Q: The target is a STAS/SEC14 domain-containing protein from Flammeovirga: MKYSEKYKSDFQKIEWDDSSKILKTTWNTPINISEELYRNEVLQYLRVTEEMAPKLLLVDAIRAYYNVRPDTQDWINERSVILNKKIGLQKMAFIVSSDIFSQMSFEKILDKTTSEIDLFKLQYFDDEHNATDWLINSLD

The starting binder is a nanobody: QLQLVESGGGLVQAGGSLRLSCTASGSLRLMGWFRQGPGKEREFVAVIAVASGKTYYVDSVKGRFTISRDNAKNTLYLQMNSLKSEDTAVYYCAAEYGYLNPKLYWGKGTRVTVSS

Backbone model:
């Protein structure tokens, strides 16, 4: 993988690998980030994602420490659903901490139905290598 | 400040029916039910995907239980028919925002007792 930078701030980095066509976003949001700054980062994520229109999206959320408010989550989900459909997203992989990964119950039960839920396949990982392999291998 | 509030538990005769409710607001991706019987581990019962309406059930309740959601009321339901004594448990509502927030949120539970 050879990522080039498309966007960087104190709270997020967005990178593109032209060979695999993977867009990678890495979040570094402290618990006390302001709502205004967080929403601005979401807008930058949406802008770059719309511009690049990836079929394969990798989200590194290991350091995404901000506990998103319910009204903000609604605001994000409304915009994300529209964009993901518009760009024809096929797969989204999330990298989460090992603690979060071990505690996820619904995702382990629903592993076959995730793609039907979101019109694309979504899966969680605790390791970037496994997440990348999963993103690439399903294109074969 | 996500709060999951269950209701509808109670005492019911075997073969009877009961409907559980769970209220939660927010743009949740997944909502569902777990249960914990006396001396048993908590087990999955049913789940619904909020956006698509797709459902999935544990085998032991298929054909007897129906999970559904009223989007206007932000209310999750579990319709339990043909109840058996082995369905006796505390039933927990659970929900997930998903994406960057995959944490599972739990209600406090509502007790269902099926008498023979």
């Amino acid at each position: 993988m050879k990522y080039s930078e498309k966007y960087k701030s104190d709270f997020q980095k967005i990178e593109w690998d032209d060979s695999s066509k993977i867009l990678k976003t890495t979040w570094n949001t402290p618990i006390n980030i302001s709502e205004e700054l967080y929403r601005n980062e979401v807008l930058q994520y949406l802008r770059v994602t719309e511009e690049m229109a990836p079929k394969l999206l990798l989200v590194d959320a290991i350091r995404a420490y901000y506990n998103v408010r319910p009204d903000t989550q609604d605001w994000i989900n409304e915009r994300s659903v529209i964009l993901n459909k518009k760009i024809g997203l096929q797969k989204m992989a999330f990298i989460v901490s090992s603690d979060i990964f071990s505690q996820m119950s619904f995702e382990k039960i629903l592993d076959k139905t995730t793609s039907e839920i979101d019109l694309f396949k979504l899966q969680y990982f605790d390791d970037e290598h496994n997440a990348t392999d999963w993103l690439i291998n399903s294109l074969d | 400040q996500l709060q999951l509030v269950e209701s509808g538990g109670g005492l019911v005769q075997a073969g009877g029916s009961l409907r559980l409710s769970c209220t939660a607001s927010g743009s949740l991706r997944l909502m569902g039910w777990f249960r914990q019987g006396p001396g048993k581990e908590r087990e999955f019962v049913a789940v619904i995907a909020v956006a698509s309406g797709k459902t999935y059930y544990v085998d032991s309740v298929k054909g007897r239980f129906t999970i559904s959601r009223d989007n206007a009321k932000n209310t999750l339901y579990l319709q339990m028919n043909s109840l058996k004594s082995e369905d006796t448990a505390v039933y927990y509502c659970a929900a997930e925002y998903g994406y960057l927030n995959p944490k599972l949120y739990w209600g406090k539970g509502t007790r269902v007792t099926v008498s023979s």

How does it sit?

A: The binding outcomes and the complexes behind them are all computed, not measured. The starting design has no reliable placement, so its contacts are unknown. Numbering is sequential along each chain, without an antibody scheme.

Q: What about changing the binder's Ser27 to His and Leu30 to Ile in its first binding loop, CDR1, with Tyr99 to His in CDR3?

A: This mutant is predicted to bind more weakly. Its placement is also uncertain, so contacts cannot explain why.

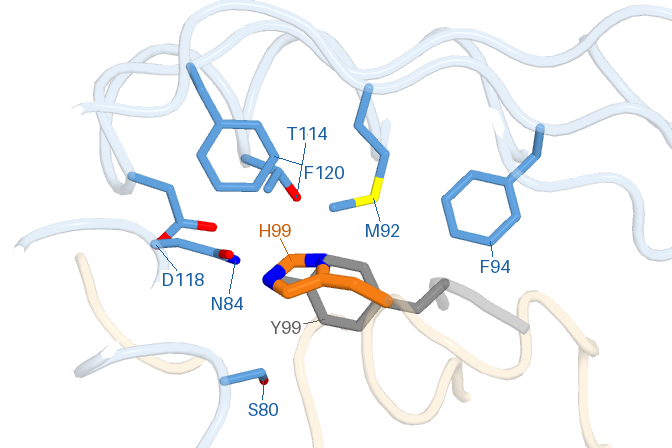
Tyr99 to His (old side chain gray, new orange), with target residues including Ser80 and Phe120 in blue. The close-ups each come from a single predicted structure, whose polar contacts are dashed; the discussion ignores those that don't recur across predictions.

Q: And Lys103 to Arg, in CDR3?

A: The edit is predicted to be neutral and is not kept. Arginine preserves the charge and only grazes target Ile100.

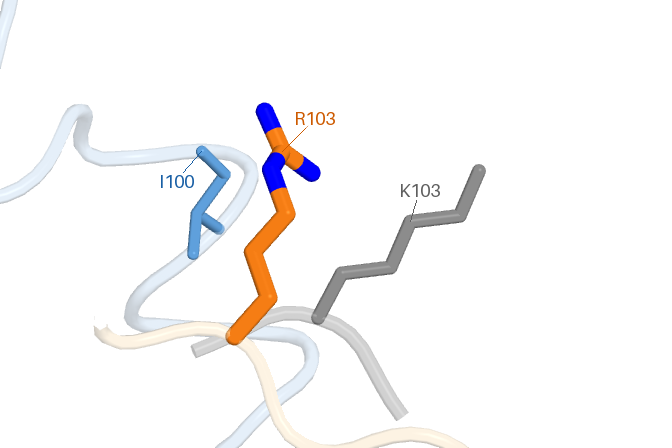
Lys103 to Arg, with target Ile100.

Q: What of Ala49 to Ser in CDR2, with Glu96 to Ile and Tyr97 to Trp in CDR3?

A: Together they are predicted to impair binding, with no dependable pose to suggest a cause.

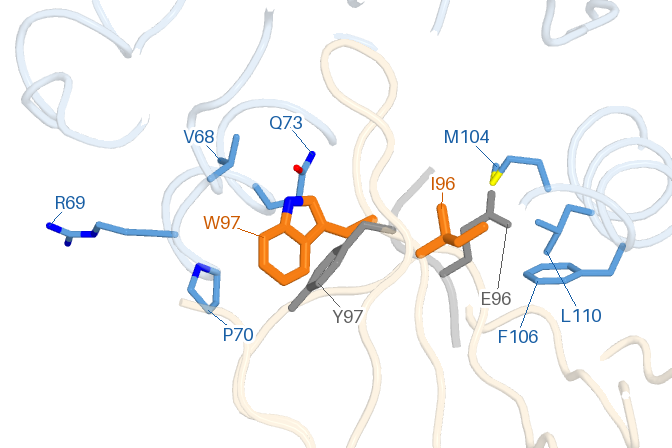
Tyr97 to Trp and Glu96 to Ile, with target Pro70, Gln73 and Phe106.

Q: Does Lys54 to Ser, in CDR2, matter?

A: Removing this positive charge is predicted to be neutral. The pose stays unsettled, and lysine remains.

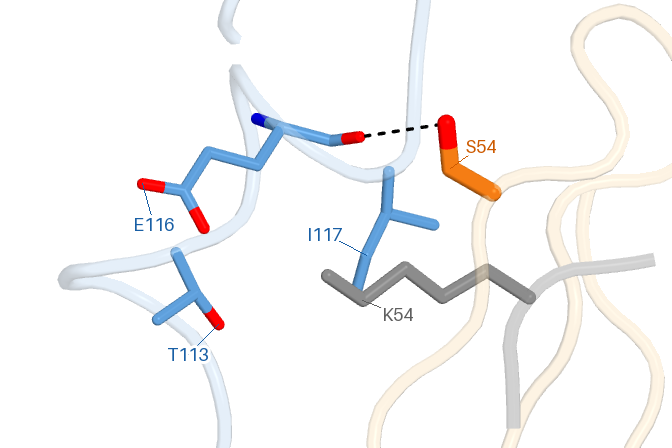
Lys54 to Ser, with target Thr113, Glu116 and Ile117.

Q: How about Tyr99 to Arg?

A: Trading the aromatic ring for a charge is predicted to be deleterious, again without trustworthy contacts to interpret.

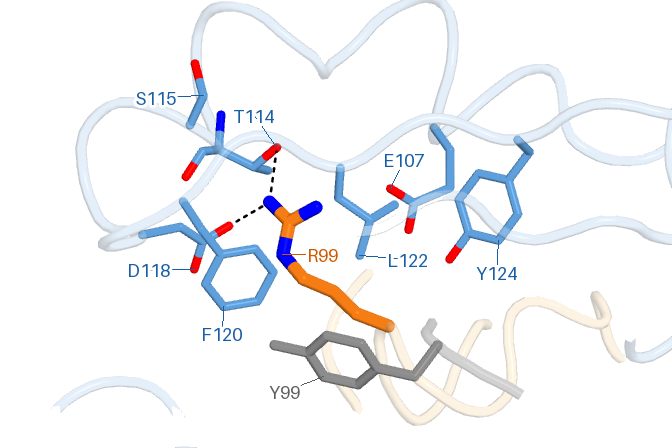
Tyr99 to Arg, with target Glu107, Asp118 and Phe120.

Q: And Ser52 to Thr, in CDR2?

A: This mutant is predicted to bind far more tightly and becomes the parent sequence, the base for further edits. Thr52 hydrogen-bonds to the backbone of target Glu116 and Ile117 and rests against target Asp118. Its added methyl may orient the hydroxyl and help settle the loop.

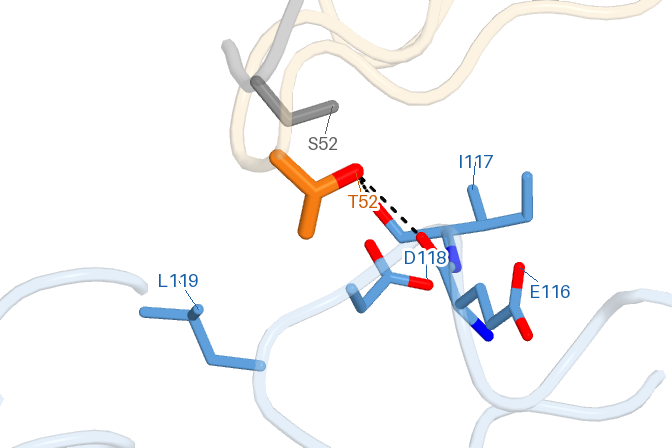
Ser52 to Thr, with target Glu116, Ile117 and Asp118.

Q: What about Leu28 to Ala in CDR1, with Tyr97 to Thr and Leu104 to Glu in CDR3?

A: Leu28 has no consistent partner. Tyr97 lies against target Pro70 and Gln73 and hydrogen-bonds to target Asp74 and, through its backbone, Asn77. Leu104 touches target Ser105 and Phe106.

The combination is predicted to improve binding, and all three edits join the parent sequence. Ala28 brushes target Asn77, while Thr97 keeps only target Gln73. Glu104 fits against target Met104, Ser105 and Phe106, hydrogen-bonding to the latter two's backbone and the serine's side chain. A carboxylate suits backbone NH groups and hydroxyls, which may explain the gain, though no edit is isolated.

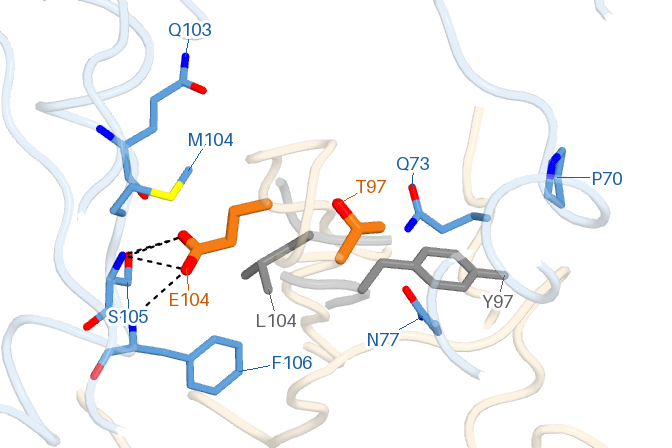
Leu104 to Glu and Tyr97 to Thr, with target Gln73, Ser105 and Phe106.

Q: What happens with Gly26 to Arg in CDR1, plus Thr97 to Leu and Tyr99 to Phe?

A: Gly26 skims target Pro70 and Asp74, Thr97 meets target Gln73, and Tyr99 lies against target Asn77, Ser80, Val81 and Phe120. The mutant is predicted to bind far more weakly. Arg26 reaches target Pro70, Leu97 and Phe99 make backbone hydrogen bonds to target Asn77, and Phe99 exchanges target Val81 for Met92. However, Ser27 loses its hydrogen bonds to target Asp74 and Asn77. A disturbed CDR1 is plausible, but the edits' effects cannot be separated.

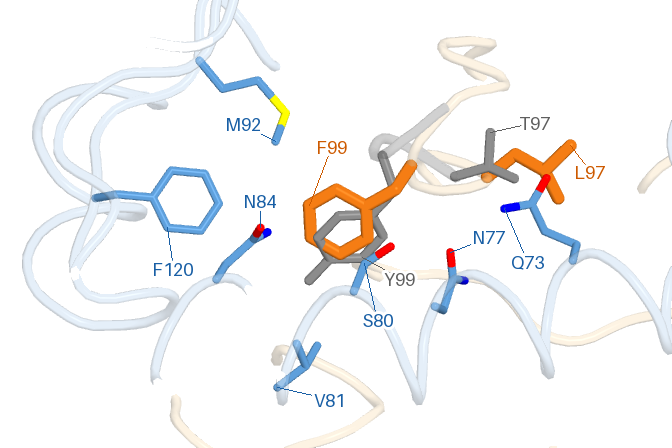
Tyr99 to Phe and Thr97 to Leu, with target Gln73, Asn77 and Phe120.

Q: And Gly32 to Leu, just after CDR1?

A: Gly32 has only marginal contact with target Phe106. The edit is predicted to be strongly deleterious, and the binder loses its defined pose. There may be no room for leucine here.

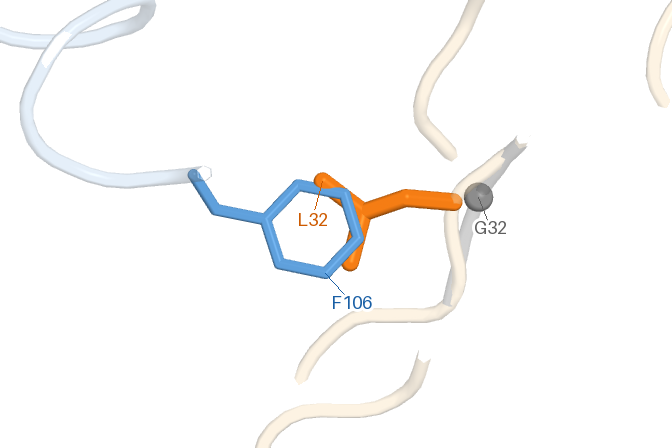
Gly32 to Leu, overlaid on the earlier pose, with target Phe106.

Q: What about Lys54 to His?

A: Lys54 hydrogen-bonds to the backbone of target Glu116 and touches target Ile117. Histidine is predicted to impair binding. Both contacts survive while others shift elsewhere, leaving the cause unclear.

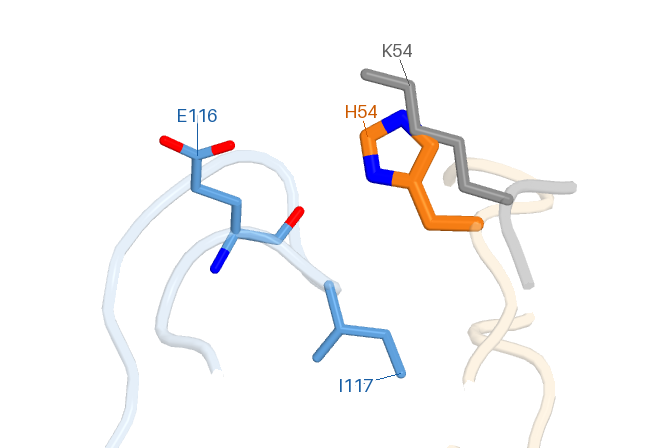
Lys54 to His, with target Glu116 and Ile117.

Q: How do Glu96 to Ile, Lys103 to Arg and Glu104 to Asp fare together?

A: Glu96 touches target Phe106 and hydrogen-bonds to target Tyr124, though it sits near the like-charged target Glu107. Lys103 hydrogen-bonds to target Asn67, and Glu104 to target Ser105 and Phe106.

This mutant is predicted to bind more weakly. Ile96 lies against target Phe106 and Glu107, and Arg103 makes only glancing contacts. The shorter Asp104 keeps the backbone bonds but misses the side chain of target Ser105. Hydrogen bonds lost at all three positions may outweigh any relief from repulsion.

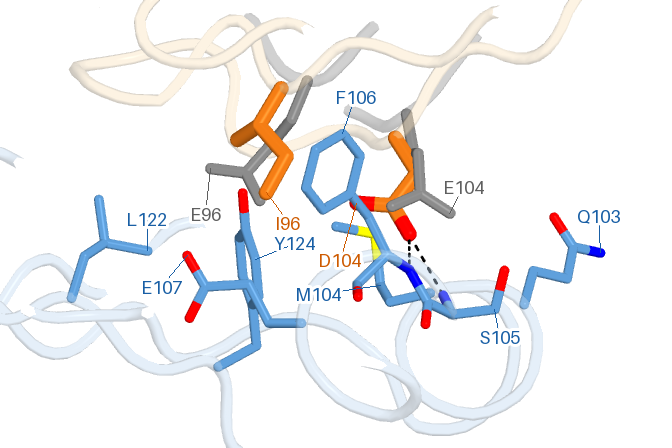
Glu104 to Asp and Glu96 to Ile, with target Ser105, Phe106, Glu107 and Tyr124.

Q: And Leu30 to Trp?

A: Leu30 sits against target Phe106. The edit is predicted to be deleterious. Trp30 also reaches target Leu110, but the binder's Val47 loses target Phe106 and its Pro102 loses target Val96, suggesting that the bulky ring displaces other packing.

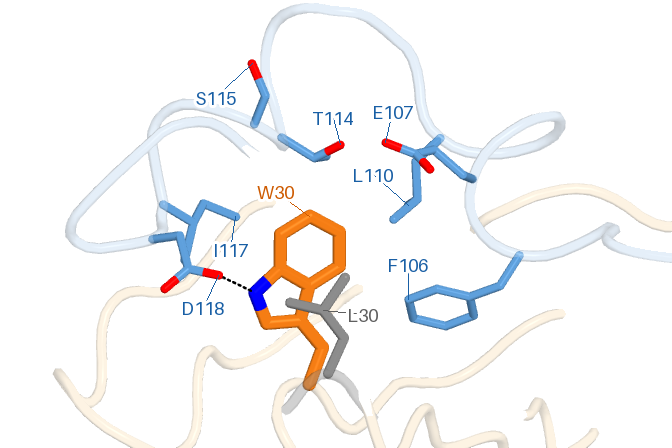
Leu30 to Trp, with target Phe106 and Leu110.

Q: What about Ala95 to Phe, at the base of CDR3?

A: Ala95 just brushes target Phe106. The edit is predicted to be beneficial and enters the parent sequence. Phe95 makes equally faint contact, and Ser27 loses its bond to target Asn77, so contacts do not explain the gain. The ring might support the loop internally.

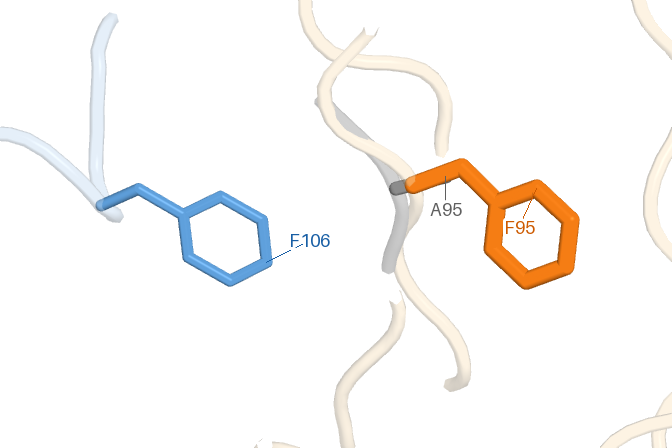
Ala95 to Phe, with target Phe106.

Q: And Ser27 to Arg?

A: The backbone of Ser27 hydrogen-bonds to target Asp74. Arginine is predicted to impair binding. It keeps that bond and leans on the aspartate without forming a salt bridge; the reason for the loss is not evident.

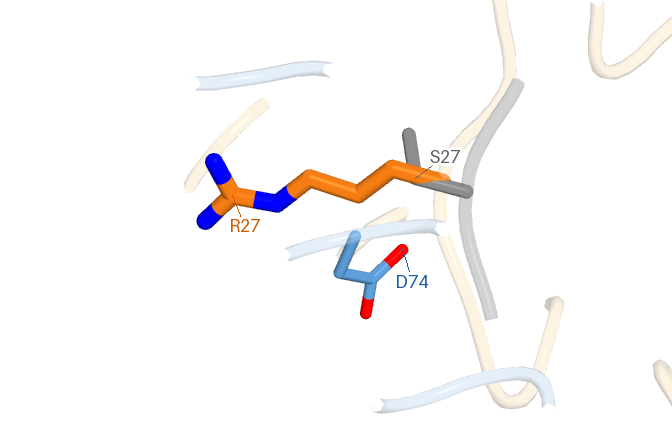
Ser27 to Arg, with target Asp74.

Q: What of Ala51 to Trp, in CDR2?

A: Ala51 nestles against target Val81 and Leu119. The mutant is predicted to bind more weakly. Trp51 trades target Leu119 for Asn77, and although Ser27 gains hydrogen bonds, the binder's Asn101 loses one to target Gln73. The large ring may shift the binder's seating.

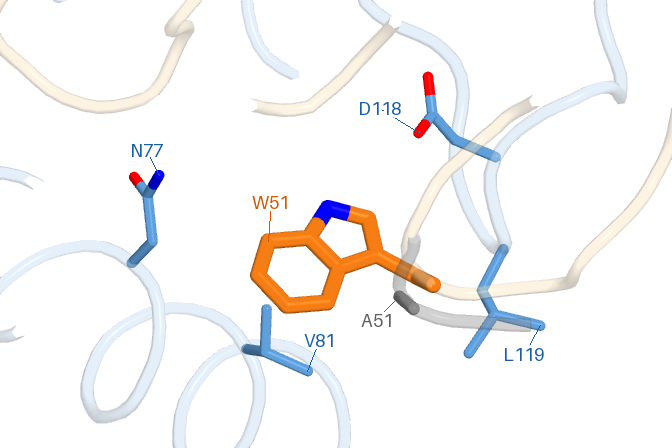
Ala51 to Trp, with target Asn77, Val81 and Leu119.

Q: Which design comes out best overall?

A: It carries Leu28 to Ala, Ser52 to Thr, Ala95 to Phe, Tyr97 to Thr and Leu104 to Glu: QLQLVESGGGLVQAGGSLRLSCTASGSARLMGWFRQGPGKEREFVAVIAVATGKTYYVDSVKGRFTISRDNAKNTLYLQMNSLKSEDTAVYYCAFETGYLNPKEYWGKGTRVTVSS

It is predicted to bind far more tightly than the start, with moderate confidence in the modeled interface.

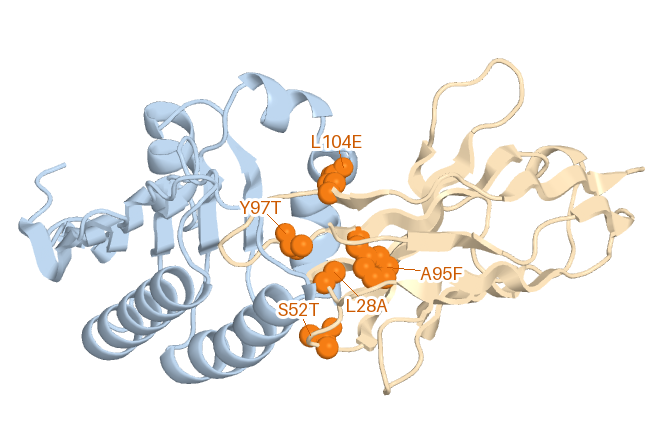
The final complex, with the target pale blue, the binder pale orange and changed side chains as orange spheres.

Q: What does this target want from a binder?

A: The predictions favor hydrophobic packing flanked by hydrogen bonds. The binder's Leu30, Phe34 and Val47 gather around target Phe106. In CDR3, Tyr99 meets target Val81 and Phe120, Leu100 meets target Trp27, Val42, Tyr45 and Ile76, and Pro102 meets target Phe94 and Tyr124.

For polar contacts, they favor side chains that engage the target's backbone: Thr52 and, with less direct evidence, Glu104. Arg29 adds a salt bridge to target Asp118, while Glu96 hydrogen-bonds to target Tyr124, and Asn101 to target Tyr38 and Gln73.

They also favor phenylalanine at binder position 95, but disfavor added bulk at 30, 32 and 51, arginine at 27 and 99, and histidine at 54.